Q: An arginine on a loop of the target sits among two aspartates and two aromatic rings from a nanobody. The target is a Marinobacter protein containing an antitoxin Xre/MbcA/ParS-like toxin-binding domain.

Its sequence is: MTETRATEELREWAIQEAIALFEGDEMAAMKWMRTAQRGLGNRPPQGLMSTPKGIEKVRTLIGRLEHGVIT

The starting nanobody is: QLQLQESGPGLVKPSETLSLTCTVSGGSVLEENDDSGWIRQPPGKGLEWIGDIDDDETTNYNPSLENRVTISVDTSKNQFSLKLSSVTAADTAVYYCARFRDDPSSGSTSMVRGQGTLVTVSS

Computed backbone of the complex, before any changes:
């Protein structure tokens, strides 16, 4: 299996967005990444992060959660 | 209406490969915005996602299982399959095939699954 540099960078962006969702708490963000999420069909974000399409699904969920936090 | 049906042996010996097939009816095994995959529920425990395959046949696997998992598609039979190698008693579970459907307008994903099949790993 070969992973491109672009995919690695996109994954890192998603991880940083998750950390930001938890206000800088890396441990909470990583726990969230390992936990099945209803918004991903009960799949853990970590499992989807091996592909660009999966990373975009996770980033989309993070964006929705940030809007819900604001309201 | 989309329907998913699991098939395969209910008993597998330790160290061997668990092999299951999911037959899709009422829809195509490959659809844009959908992933096809597998989940399992060990006795007395919660659901565990195993992996899935998208319409480009690109796979995502649960990192805890990825060394042992292969998911593939046979479009001529409208089926997808699971192979889980080197099984132990810890792999005893009810196995479900599943379809994960993305709604692009809402950004959320829903899951539809089959009725499940018990696979027991035992000597």
């Amino acid at each position: 299996m070969t992973e491109t540099r672009a995919t690695e960078e996109l994954r890192e962006w998603a991880i940083q967005e998750a950390i930001a969702l938890f206000e800088g708490d890396e441990m909470a963000a990583m726990k969230w990444m390992r936990t099945a999420q209803r918004g991903l069909g009960n799949r853990p974000p970590q499992g989807l992060m091996s592909t660009p399409k999966g990373i975009e699904k996770v980033r989309t969920l993070i964006g929705r959660l940030e809007h819900g936090v604001i309201t | 209406q989309l329907q998913l049906q699991e098939s395969g042996p209910g008993l597998v010996k330790p160290s061997e490969t668990l092999s299951l097939t999911c037959t899709v009816s009422g829809g195509s095994v490959l659809e844009e915005n959908d992933d096809s995959g597998w989940i399992r529920q060990p006795p007395g425990k919660g659901l565990e996602w195993i992996g899935d395959i998208d319409d480009d046949e690109t796979t995502n696997y649960n990192p805890s299982l990825e060394n042992r998992v292969t998911i593939s598609v046979d479009t001529s039979k409208n089926q997808f399959s699971l192979k889980l190698s080197s099984v132990t008693a810890a792999d005893t579970a009810v196995y479900y095939c599943a379809r994960f459907r993305d709604d692009p307008s809402s950004g959320s994903t829903s899951m539809v699954r089959g009725q499940g099949t018990l696979v027991t790993v035992s000597s």

What lies around that arginine?

A: Target Arg43 has Gly39, Leu40 and Gly41 nearby, while Lys53, Lys57, Thr60 and Arg64 lie along a helical stretch of the target. Every structure and binding effect here is computed, with none measured. Each candidate is compared with the working design, the best so far.

Q: Would you label the nanobody's F100E plus S106W candidate a gain, a loss or neutral for binding?

A: A predicted loss. In the binder's CDR3 loop, Phe100 rests against target Gly41 and Arg43, while Ser106 grazes target Arg64. The double mutant has no reliable pose, and this comparison cannot separate the two mutations.

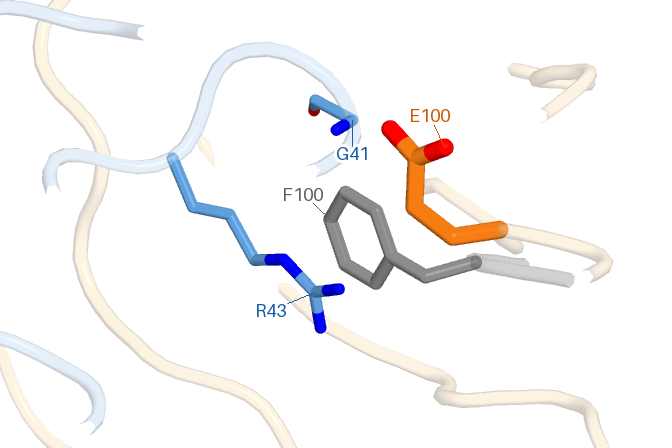
F100E near target Gly41 and Arg43, with the old side chain gray, the new one orange and target residues blue. Here and below, any dashes link polar atoms that lie close in one sampled model; some don't hold up in repeat predictions, and the text doesn't count them.

Q: By your best estimate, does F100E alone strengthen, weaken or preserve binding?

A: It weakens it, by this estimate, again with no dependable pose. Glutamate could in principle pair with target Arg43, but this spot apparently prefers a ring lying against the arginine to another negative charge.

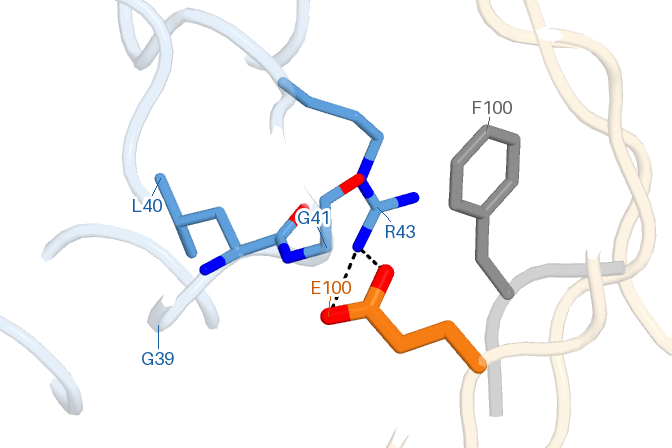
F100E with target Gly39, Leu40, Gly41 and Arg43.

Q: I'm deciding whether to order D52W. Does it bind better or worse than the working design?

A: Worse; predicted binding drops. Asp52 in CDR2 forms a salt bridge with target Arg43. Tryptophan removes that charge and adds bulk, either of which could explain why no convincing pose emerges.

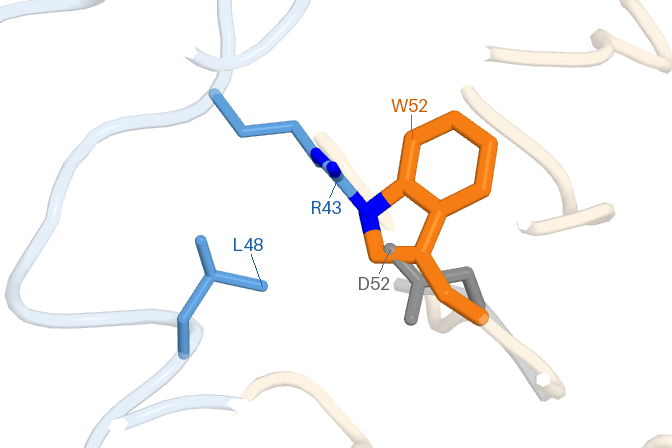
D52W with target Arg43 and Leu48.

Q: Is Y61S a gain, a loss or neutral?

A: Neutral, as modelled. Tyr61 in CDR2 only brushes target Gly47, as does serine, so the ring seems to contribute little. Binder Asp102 also loses its packing against target Lys57, without evident cost. The mutation is not kept.

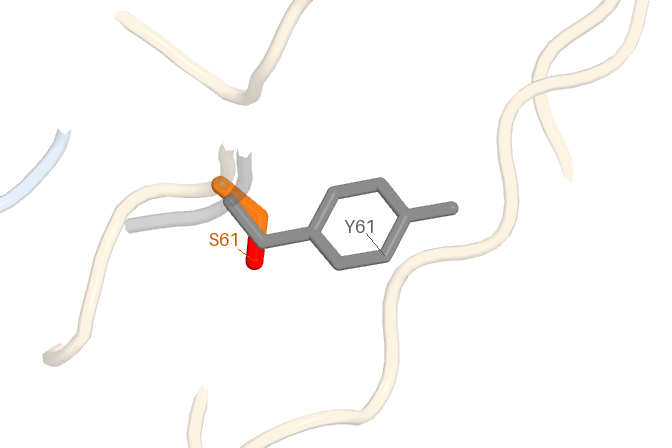
Y61S, with no target residue close enough to draw.

Q: Would you expect S108N to strengthen, weaken or preserve binding?

A: Preserve it, by this estimate. Ser108 in CDR3 lightly touches target Gly39 and Arg64, and asparagine retains only the first contact. Both look peripheral, and the starting design stays.

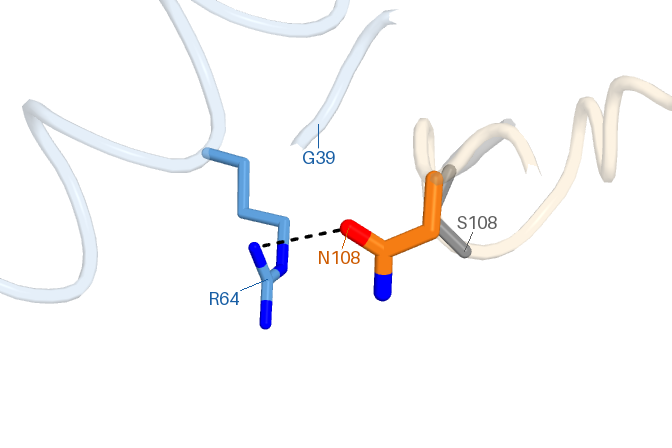
S108N with target Gly39 and Arg64.

Q: Does D102W bind better or worse than the working design?

A: Better; predicted binding improves. Asp102 in CDR3 packs against target Lys57 and forms a salt bridge with it, whereas tryptophan spreads across target Glu56, Lys57 and Thr60. Covering more of the helix plausibly outweighs the lost charge pair. Elsewhere, binder Asp54 loses its salt bridge to target Lys53, and binder Thr109 trades a backbone hydrogen bond with target Gly41 for another bond to the Gly39 backbone. D102W joins the working design.

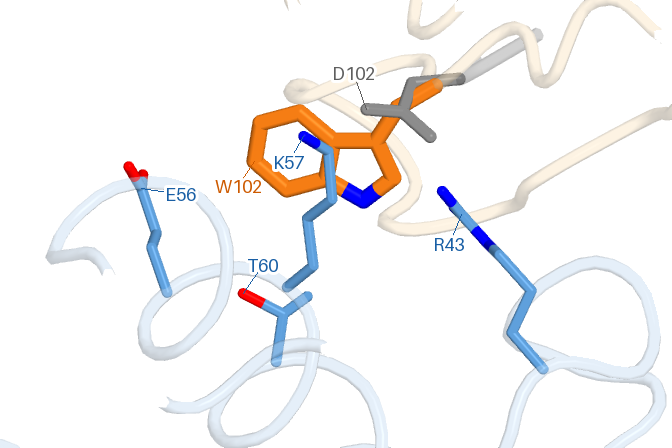
D102W with target Arg43, Glu56, Lys57 and Thr60.

Q: How would you label N60F with W102F: gain, loss or neutral?

A: A large predicted loss. Asn60 in CDR2 lies against target Gly47 and Leu48 and hydrogen-bonds to target Ser50. Phenylalanine's side chain cannot make that bond, and the second mutation shrinks the ring on the helix. No trustworthy pose remains to show which matters more.

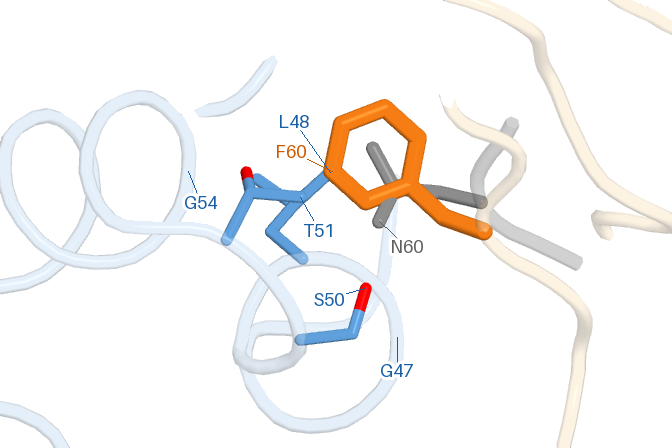
N60F with target Gly47, Leu48, Ser50, Thr51 and Gly54.

Q: What is your estimate for G107P: stronger, weaker or unchanged?

A: Much weaker, by this estimate. The backbone of Gly107 in CDR3 hydrogen-bonds to target Arg64. Proline restricts the backbone and lacks an amide hydrogen, so it may disrupt this arrangement, though the candidate cannot be placed with confidence.

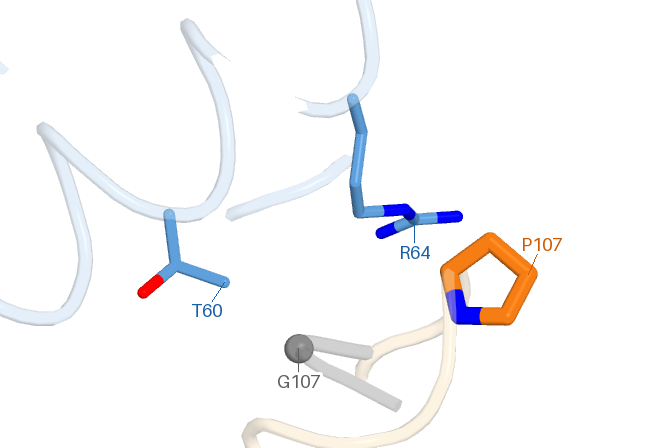
G107P laid onto the earlier design's pose, with target Thr60 and Arg64.

Q: If I order F100H with W102Y, should I expect better or worse binding?

A: Far worse; predicted binding drops sharply, with no reliable pose. Binder Phe100 contacts target Gly41 and Arg43, and binder Trp102 covers the helix. Both replacements are aromatic, so aromatic character alone seems insufficient, although neither can be blamed individually.

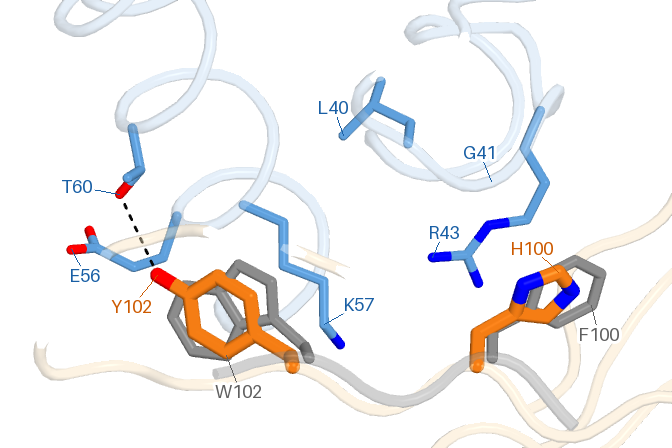
W102Y and F100H with target Leu40, Gly41, Arg43, Glu56, Lys57 and Thr60.

Q: Is W102F by itself a gain, a loss or neutral?

A: A predicted loss. Phenylalanine still meets target Lys57 and Thr60 but no longer packs against Glu56, suggesting that tryptophan's broader surface matters. The drop is smaller than with N60F included, which implies that N60F does harm of its own there.

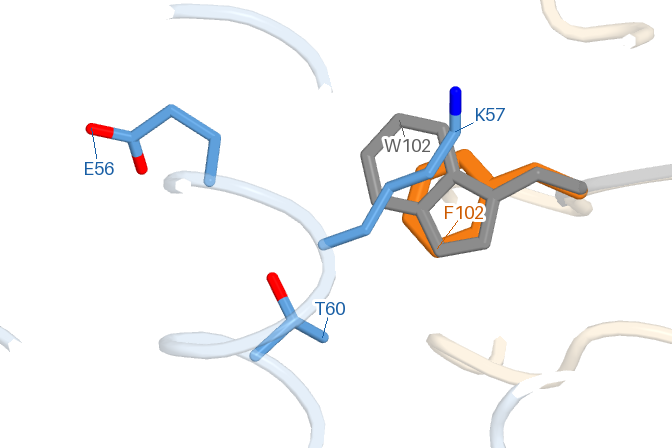
W102F with target Glu56, Lys57 and Thr60.

Q: Do S36W and T58G together strengthen, weaken or preserve binding?

A: They strengthen it greatly, by this estimate. Position 36 in CDR1 makes no consistent target contact as serine or tryptophan. Thr58 in CDR2 packs against target Thr51, which glycine only skims. Binder Asn60 switches a hydrogen bond from target Ser50 to Thr51, and framework Pro63 gains packing against target Gly47. Glycine may let CDR2 settle differently, or tryptophan may reshape the nanobody internally, but neither effect is isolated. Both mutations carry forward.

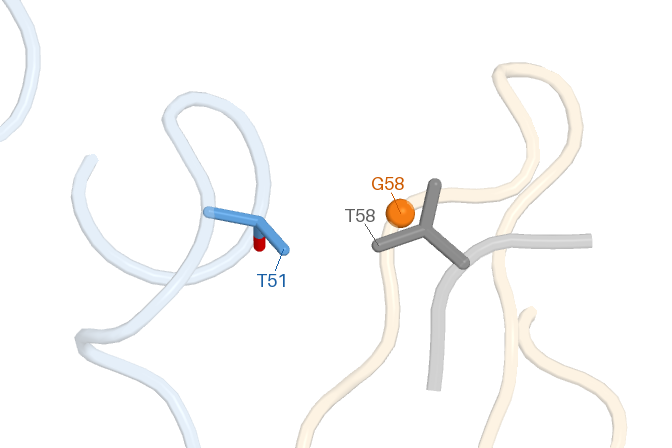
T58G with target Thr51.

Q: Would M111E bind better or worse than this working design?

A: Neither; it is predicted to be about the same. Met111 in CDR3 has no lasting target contact, and glutamate just reaches target Gly41, probably too lightly to matter. Methionine stays.

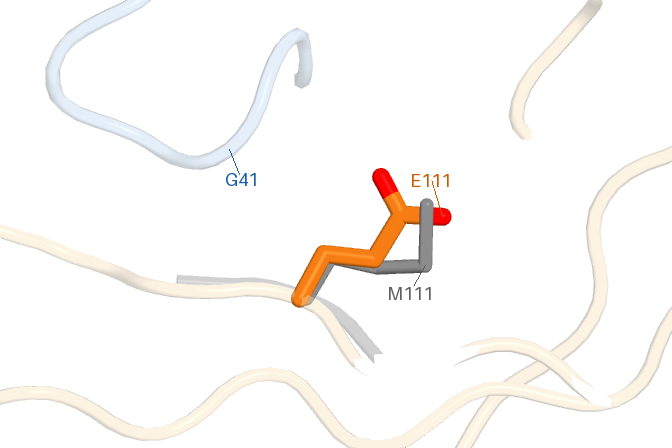
M111E with target Gly41.

Q: Gain, loss or neutral for E32Y?

A: A loss, as computed. Glu32 in CDR1 hydrogen-bonds through its backbone to target Lys53. Tyrosine packs against that lysine instead, giving up both the bond and a negative charge that may suit this positive patch.

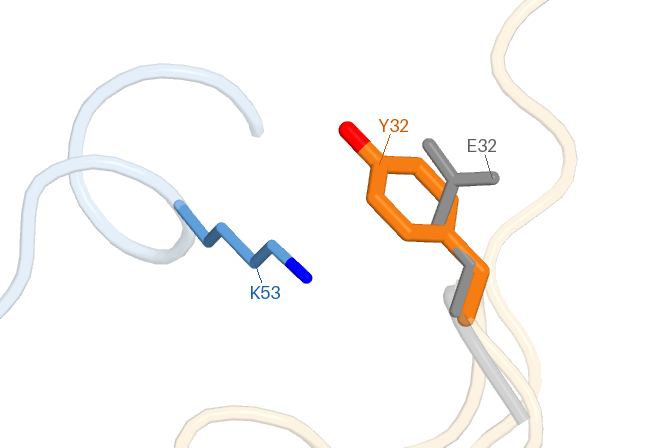
E32Y with target Lys53.

Q: Is T109Q likely to strengthen, weaken or preserve binding?

A: It is predicted to weaken it greatly. Thr109 in CDR3 makes a backbone-to-backbone hydrogen bond with target Gly39 and nestles against Leu40 and Gly41. Glutamine keeps the Leu40 contact and adds a hydrogen bond to target Arg43, but loses both glycine contacts. A short, branched side chain seems to fit this loop better.

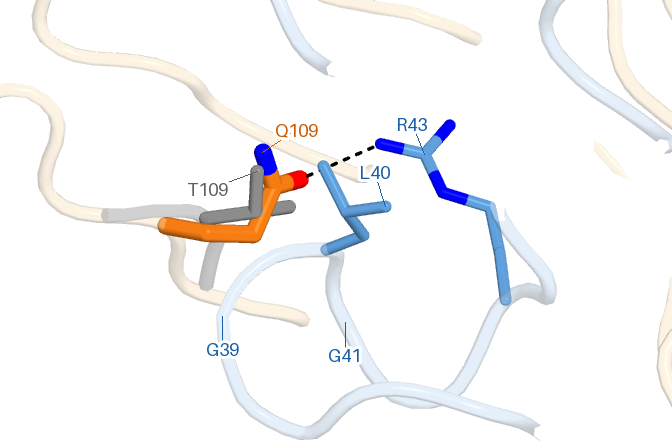
T109Q with target Gly39, Leu40, Gly41 and Arg43.

Q: I'm considering D54T with Y61N. Better or worse than the working design?

A: Worse; modelled binding drops. Asp54 in CDR2 grazes target Thr51 and Lys53, while threonine reaches only Thr51. Binder position 61 brushes target Gly47 either way. Binder Asp56 loses its salt bridge to target Lys53, although binder Asp55 gains packing there. Weaker charge pairing is a plausible cause, but neither mutation is assessed alone.

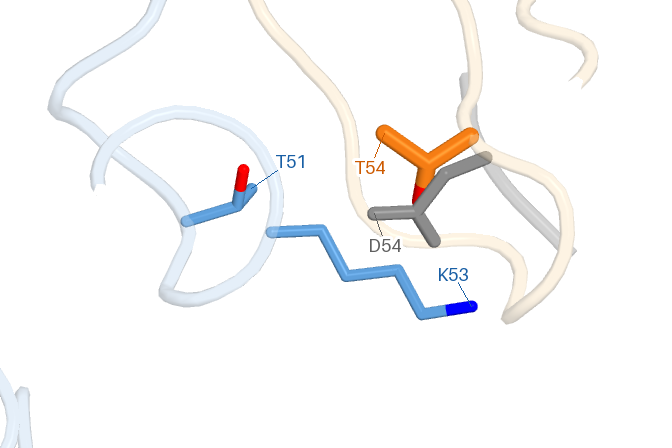
D54T with target Thr51 and Lys53.

Q: Which label fits E32W: gain, loss or neutral?

A: A predicted loss. Tryptophan keeps the backbone hydrogen bond to target Lys53, so the contacts do not explain the result. Since tyrosine also fares worse here, the missing negative charge may be the common cause.

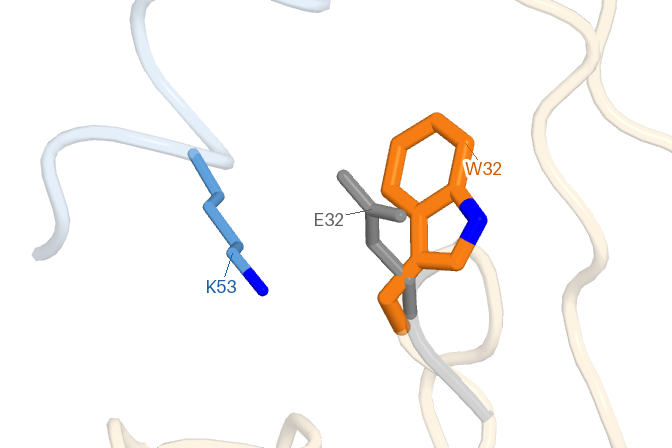
E32W with target Lys53.

Q: Which candidate ranks highest overall?

A: The one carrying S36W, T58G and D102W. It is predicted to bind far better than the start, with moderate confidence in the modelled interface.

Its sequence is: QLQLQESGPGLVKPSETLSLTCTVSGGSVLEENDDWGWIRQPPGKGLEWIGDIDDDEGTNYNPSLENRVTISVDTSKNQFSLKLSSVTAADTAVYYCARFRWDPSSGSTSMVRGQGTLVTVSS

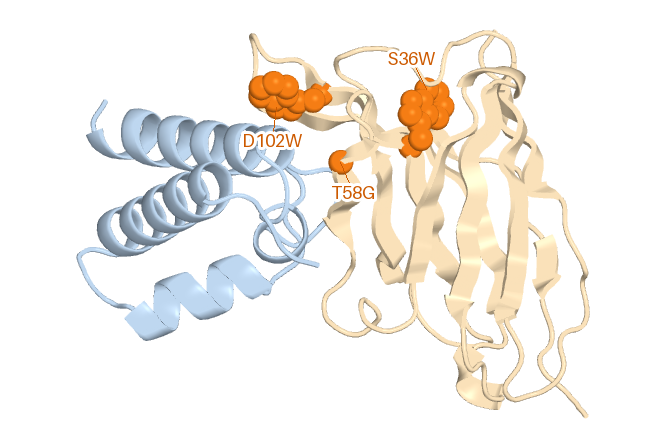
The final complex, with the target pale blue, the binder pale orange and side chains that differ from the start as orange spheres.

Q: What does this target want from a binder?

A: The predictions favor acidic side chains facing its positive charges: binder Asp35 and Asp52 at target Arg43, Asp35 also at target Lys57, and binder Glu32, Asp55 and Asp56 around target Lys53. They also favor broad rings, with binder Trp49 and Phe100 against target Arg43, and binder Trp102 across the helix, where it outranks aspartate.

Compact residues suit the close approaches: binder Asn60 beside target Ser50 and Thr51, binder Gly107 at target Arg64, and binder Thr109 along the target's glycine-containing loop. Binder Trp36 and Gly58 are favored as a pair, while the single substitutions at 61, 108 and 111 change little. The predictions argue against aromatics at binder positions 32 and 52, glutamate at 100, phenylalanine in place of Trp102, proline at 107 and glutamine at 109.